Student: The target is an Lrp/AsnC family transcriptional regulator from Alphaproteobacteria: MARRIARRGRIDKRPARGNMRPMIPPRSLRLDDRDIAILAVLSREGRITKTDLAARVNLSPTPCWDRMRRLEQAGLIRGYRAQIDLGLLGPHVQVFVTVELDQHRSESFQRFEAVIARMDAVTGCWAIGGGFDYLMSVIAPDVAAFQGVMDALLDSGAGVRRYFSYIVTKPVKDQPALGAMLEHHRLEG

The starting design is a 65-residue minibinder: PQRVKRAVLVKSANGIRFALVEFETGQMIFLAADGAVAQATFDPDRPRAVISEDDKRELVALLRQ

Predicted structure:
Amino acid sequence: MARRIARRGRIDKRPARGNMRPMIPPRSLRLDDRDIAILAVLSREGRITKTDLAARVNLSPTPCWDRMRRLEQAGLIRGYRAQIDLGLLGPHVQVFVTVELDQHRSESFQRFEAVIARMDAVTGCWAIGGGFDYLMSVIAPDVAAFQGVMDALLDSGAGVRRYFSYIVTKPVKDQPALGAMLEHHRLEG
Amino acid sequence: PQRVKRAVLVKSANGIRFALVEFETGQMIFLAADGAVAQATFDPDRPRAVISEDDKRELVALLRQ
């Protein structure tokens, strides 16, 4: 007995009465090969011109723009950002930290997450399963600054009981592996 | 100050030299070449790990080689 999970803001599983339409697909995006190709190119080249993108995916510019706008409006394309090489600016530390909270109630999780949302040095934070409550990423200019971030977190009332830190010594691979996931979602006409 | 069990000296590709210091208690710190310390482990049931000044000086000297 599998329950179909609605995509955000779209689930209405009741078909229209009377004039039977096919079961309305979830209001999620339906992506074709061109949409997937657009996403693949943009995932690597956010500054590509509309004309070049259209040529790359074998569309004229107007249909390409219409597809991009639809993907943006649906929230599948969440934005565009520069990738910055911090190593060229000087030394830094990146530290992955596993975090255990002192209490495991909805209020405790919400309080911790609100504190994290305001800490710019925390560059990522994920609720996880398997013995800790969160995994987070901290970037700081040096070891002293890293301790200052953790002290601020401990002093914030966020409810941190324990943490364990793993300093990154070498970034081996840190780009999302989007190609495999984009291929998984490809729909054939 | 806790007794050091072992230390590993690291030159990070991100331009940081540090020692990962493990104490006999199982607690760990990062010790930077400028003498700065960060707790690699934190547990409210134990006092923060403190490295002796002699051990700190020795490790910092090695890190600065």
């Amino acid at each position: 007995m599998a329950r179909r999970i609605a995509r955000r803001g779209r689930i209405d599983k009741r078909p229209a009465r009377g004039n039977m339409r096919p079961m309305i697909p979830p209001r999620s995006l339906r992506l074709d090969d061109r949409d997937i190709a657009i996403l693949a190119v943009l995932s690597r080249e956010g500054r590509i011109t509309k004309t070049d993108l259209a040529a790359r995916v074998n569309l004229s510019p107007t249909p390409c723009w219409d597809r991009m706008r639809r993907l943006e409006q649906a929230g599948l394309i969440r934005g565009y950002r520069a990738q910055i090489d911090l190593g060229l600016l000087g030394p830094h530390v990146q530290v992955f930290v596993t975090v255990e909270l002192d209490q495991h109630r909805s209020e405790s999780f919400q309080r911790f997450e609100a504190v994290i949302a305001r800490m710019d040095a925390v560059t990522g934070c994920w609720a996880i399963g398997g013995g800790f409550d969160y995994l987070m990423s901290v970037i700081a200019p040096d070891v002293a600054a890293f301790q200052g971030v953790m002290d601020a977190l401990l002093d914030s009332g966020a409810g941190v009981r324990r943490y364990f830190s793993y300093i990154v010594t070498k970034p081996v691979k840190d780009q999302p592996a989007l190609g495999a996931m984009l291929e998984h979602h490809r729909l054939e006409g | 100050p806790q007794r050091v069990k072992r230390a590993v000296l690291v030159k990070s590709a991100n331009g940081i030299r540090f020692a990962l210091v493990e104490f006999e208690t199982g607690q760990m710190i990062f010790l930077a070449a400028d003498g700065a310390v960060a707790q690699a482990t934190f547990d409210p049931d134990r006092p923060r790990a403190v490295i002796s000044e002699d051990d700190k000086r020795e490790l910092v000297a090695l890190l600065r080689q």

Where do they meet?

Tutor: Mainly along the target's R161 to T169 stretch, flanked by helix residues such as V143, F146 and L154 and by the H92 loop. The binder brings backbone hydrogen bonds, hydrophobic packing and salt bridges. All structures and outcomes here are computed predictions, not measurements.

Student: Would A40L+D43E hurt how this binder sticks to the target?

Tutor: No, no real effect is predicted. Loop residue L40 keeps its backbone bonds and adds packing against the target's S165 and I167, while strand residue E43 trades a salt bridge with R162 for contact with F164. These may cancel. The start remains the parent, the design each mutant is made from and compared with.

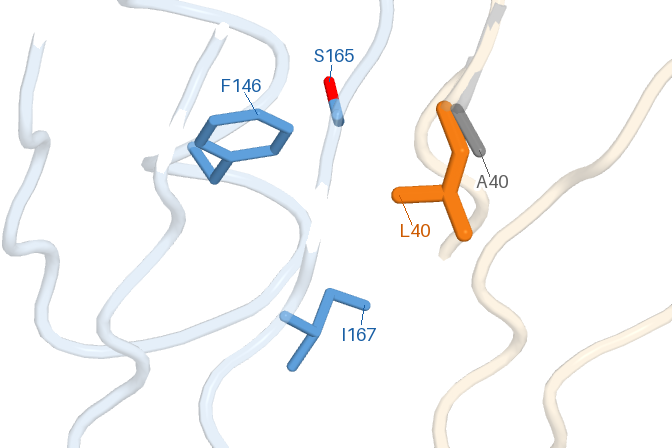
A40L near F146, S165 and I167, with the old side chain gray, the new orange and target residues blue. Only one of the repeated predictions is pictured each time, with dashes for its possible hydrogen bonds; the text counts only contacts that most of the models share.

Student: How would you categorise I16V+Q39P?

Tutor: Affinity-reducing, by prediction. In the parent, I16 rests against the target's P91, H92 and V93, and Q39's backbone bonds to Q147. The mutant cannot be placed reliably. Proline lacks an amide hydrogen and may disrupt its strand, though neither substitution is isolated.

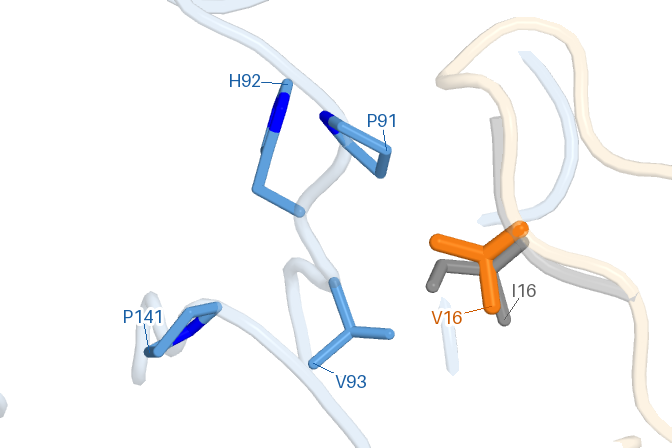
I16V beside target residues P91, H92 and V93.

Student: Is N14G+F42Y better, worse or a tie?

Tutor: Far better in the predictions, and it becomes the parent. Loop residue G14 loses packing against the target's H92 but keeps their backbone bond. Strand residue Y42 touches L154, R161 and Y163, as phenylalanine does. The binder shifts, with S12 now bonding to the target backbone at H92, and A13 at V168. Glycine's flexibility may allow this, but the credit belongs to the pair.

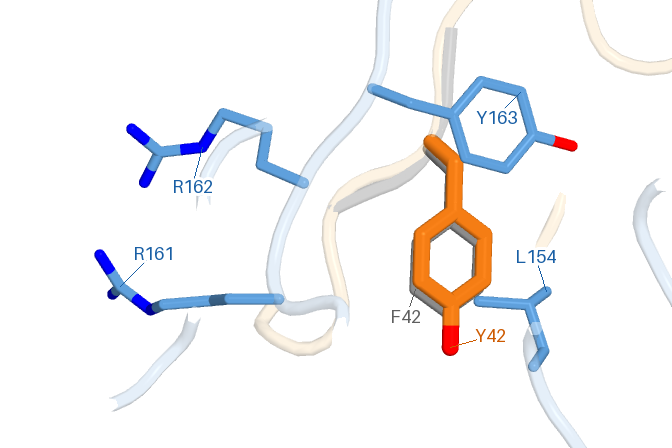
F42Y near target L154, R161 and Y163, with the old binder overlaid on the new pose.

Student: Verdict on V10R+E58D?

Tutor: Predicted beneficial, so both carry forward. Strand residue R10 lies against the target's T169, as valine does, and helix position 58 has no lasting target contact either way. The binder's A36 gains contact with V143, but the contacts don't clearly explain the improvement.

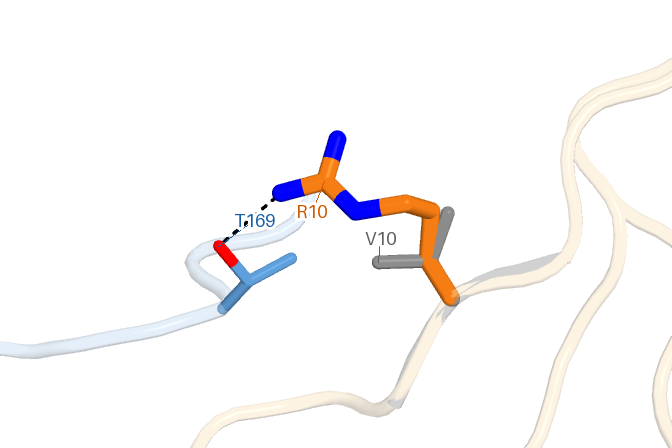
V10R beside target T169.

Student: Would P44A hurt binding?

Tutor: No, it's predicted to help, and it joins the parent. This loop residue still touches the target's R161 and now makes a backbone hydrogen bond with it. Alanine has the amide hydrogen that proline lacks, which probably lets the strand pairing extend.

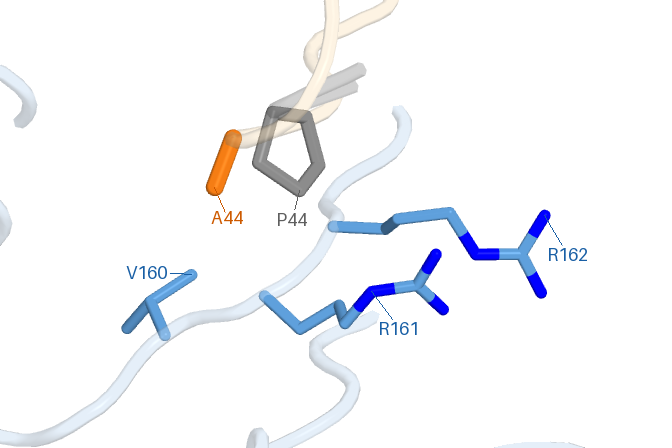
P44A near target V160, R161 and R162.

Student: Which category fits F30E+A40V?

Tutor: Affinity-reducing, as modelled. Strand residue F30 covers the target's S165 and I167, whereas glutamate reaches only I167. V40 keeps the backbone bond to S165. Putting a charge on a largely hydrophobic surface is the likelier cost.

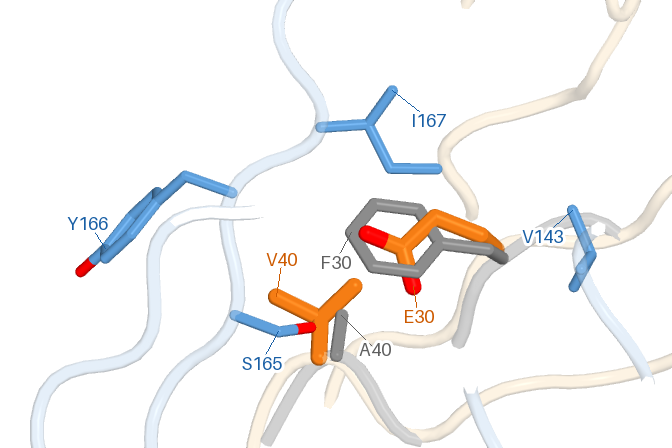
F30E+A40V near target V143, S165 and I167.

Student: How would you tag R10Y?

Tutor: A predicted tie, so R10 stays. Either side chain leans on the target's T169, and the ring finds no new partner.

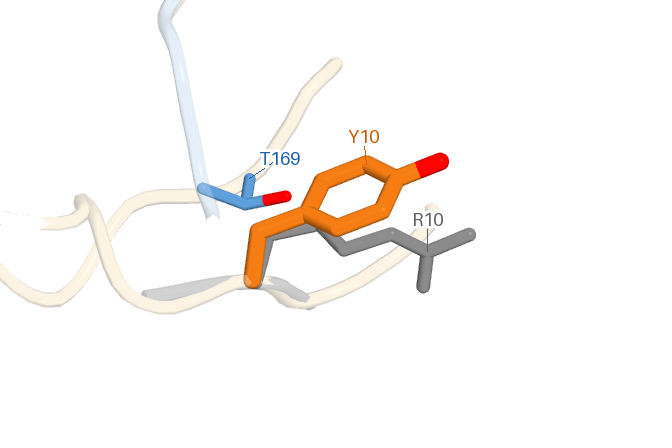
R10Y beside target T169.

Student: Your verdict on G14N+R48I?

Tutor: Detrimental, the predictions say. N14 touches and hydrogen-bonds to the target's H92, but their backbone-to-backbone bond goes. In another loop, I48 gives up the salt bridge to the target's D151. Either loss could matter.

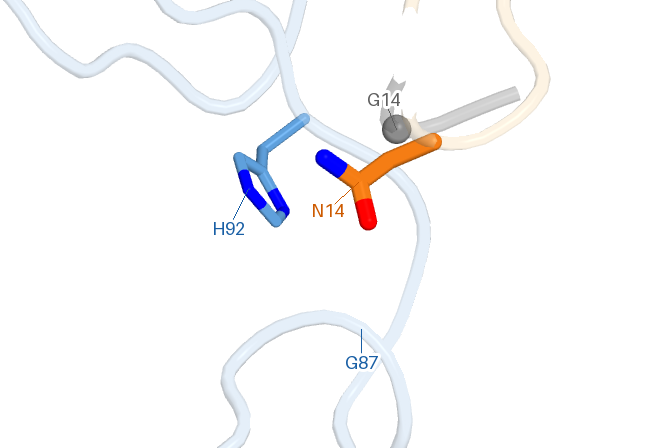
G14N near target G87 and H92.

Student: Would I16V+F18I weaken binding?

Tutor: No, little change is expected. V16 keeps isoleucine's partners, while I18, on the same strand, holds the target's I167 and exchanges T169 for V143. Smaller hydrophobic side chains seem adequate here, but the parent stays.

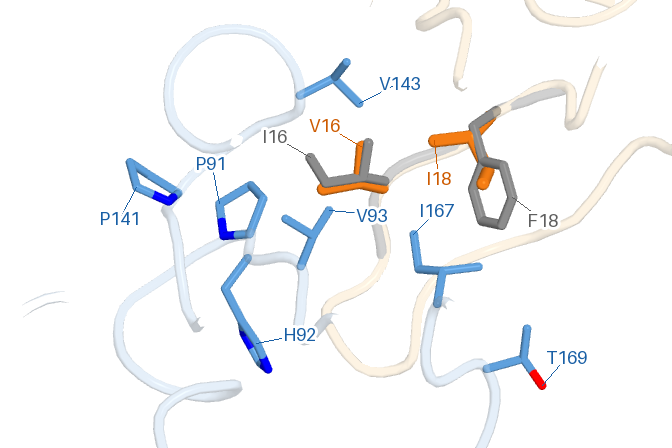
I16V+F18I near target H92, V93, V143, I167 and T169.

Student: What category is A13S+T41N?

Tutor: Affinity-neutral, as computed. Loop residue S13 retains the backbone bond and packing with the target's V168, and strand residue N41 still meets F164. Unchanged contacts fit the result.

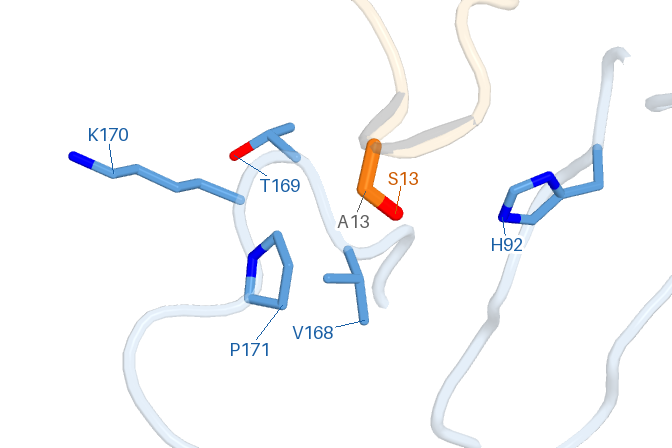
A13S near target V168, T169 and P171.

Student: Better, worse or tie for A13H+A36S?

Tutor: A tie in the predictions. H13 keeps the backbone bond to the target's V168 but packs against P171 instead. Strand residue S36 keeps A144 and loses V143. Both changes appear tolerated.

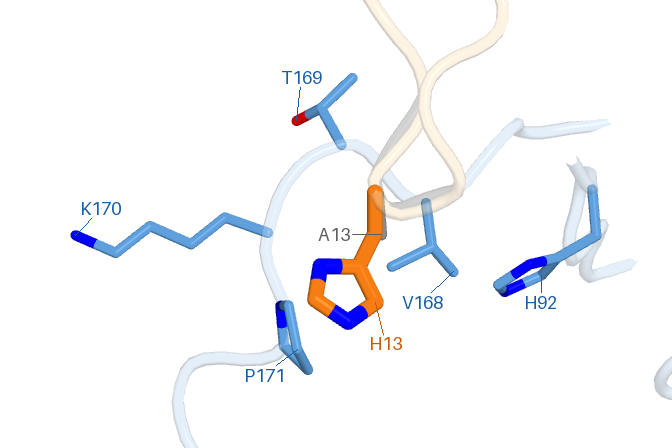
A13H near target V168, K170 and P171.

Student: What's the verdict on A13L+Y42A?

Tutor: Predicted detrimental. L13 adds contacts with the target's Q94 and P171. A42 keeps its backbone bond to Y163 but no longer reaches L154. Since position 13 accepts other residues, losing the ring is the likelier cause.

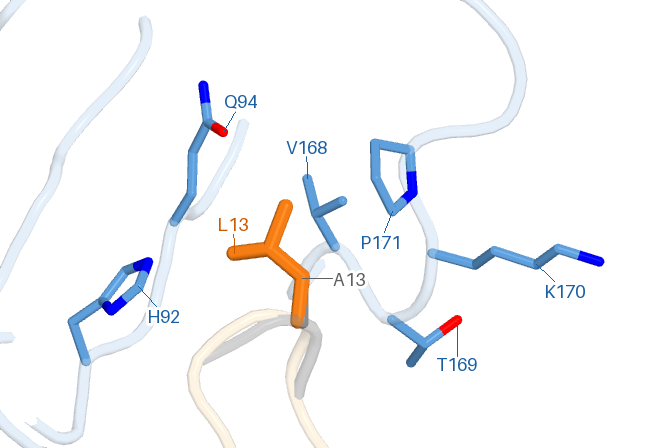
A13L near target Q94, V168 and P171.

Student: Would A32G hurt the binder's grip?

Tutor: No, the predicted effect is negligible. Without its methyl group, this strand position only grazes the target's V143, while the binder's F30 gains contact with F146. The methyl seems dispensable, though A32 stays.

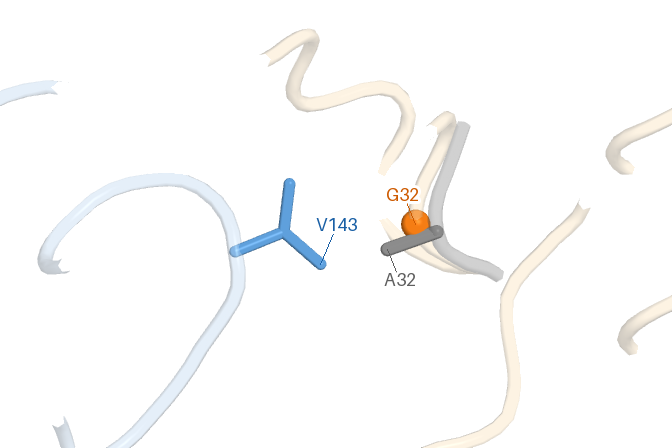
A32G beside target V143.

Student: How do you categorise S12E+Y42W?

Tutor: Predicted affinity-reducing. Strand residue E12 loses serine's bond to the target's H92 backbone and its packing with V93. Nearby, the binder's R10 and A13 lose T169 and V168. W42 touches more of the target than tyrosine does, so glutamate may be unsettling a snug spot, although tryptophan's bulk could contribute.

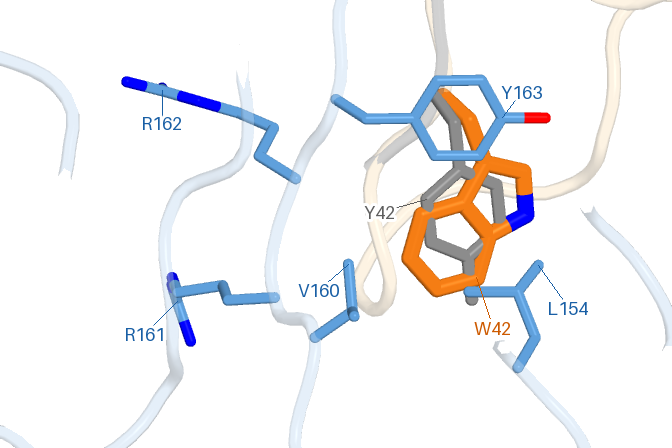
Y42W near target L154, V160, R161 and Y163.

Student: Which tag goes on Q39S+Y42F?

Tutor: Tie, by prediction. S39 keeps its backbone bond to the target's Q147 and adds contact with Y163. F42 retains L154 and Y163 and also touches R161 and R162. Tyrosine's hydroxyl looks unnecessary, which hints that G14 matters more in the earlier N14G+F42Y pair.

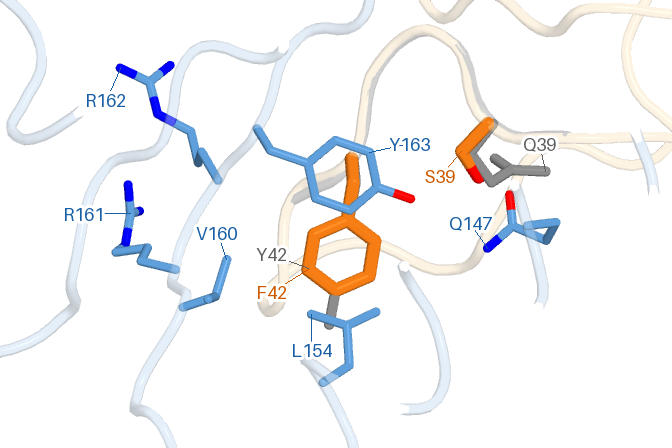
Q39S+Y42F near target Q147, L154 and Y163.

Student: Verdict on A38L+D43E?

Tutor: Strongly detrimental, as modelled. Strand residue L38 still meets the target's F146 and Q147, and E43 still meets R162, but the binder's D45 loses its salt bridge to R161. D43E also appears in a neutral pair on an earlier parent, so crowding by leucine is plausible, though unproven.

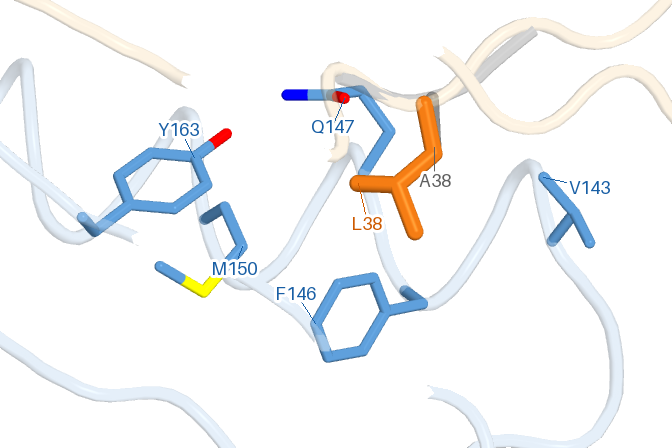
A38L near target F146, Q147 and M150.

Student: Which design comes out best overall?

Tutor: The one carrying V10R+N14G+F42Y+P44A+E58D, which ranks far above the start and has a confidently predicted interface: PQRVKRAVLRKSAGGIRFALVEFETGQMIFLAADGAVAQATYDADRPRAVISEDDKRDLVALLRQ

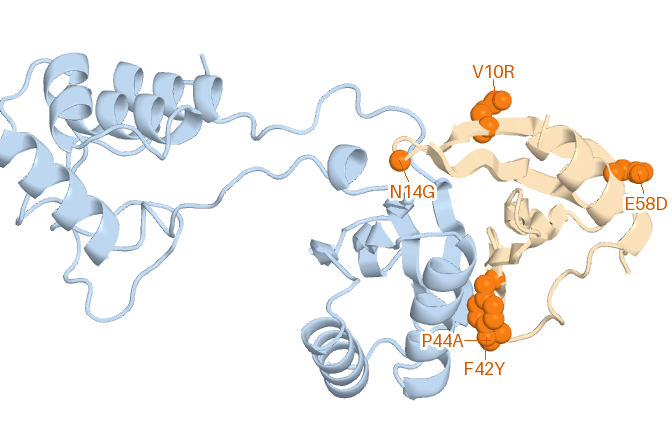
The final complex, with the target pale blue, the binder pale orange and side chains that differ from the start as orange spheres.

Student: What does this target want from a binder?

Tutor: The predictions favor backbone pairing, from binder positions 40, 42 and 44 to the target's S165, Y163 and R161, and from 13 and 14 to V168 and H92. Alanine over proline at 44 is the clearest single lesson.

Mostly from paired substitutions, they also favor glycine at 14, serine at 12, alanine at 38, tyrosine or phenylalanine at 42, and hydrophobic side chains at 16, 18 and 30, with D45 and R48 facing the target's R161 and D151. Position 13 accepts variety, and 10 takes arginine or tyrosine. The predictions count against mutants with proline at 39, glutamate at 12 or 30, extra bulk at 38, no ring at 42, or the loss of either of those salt bridges.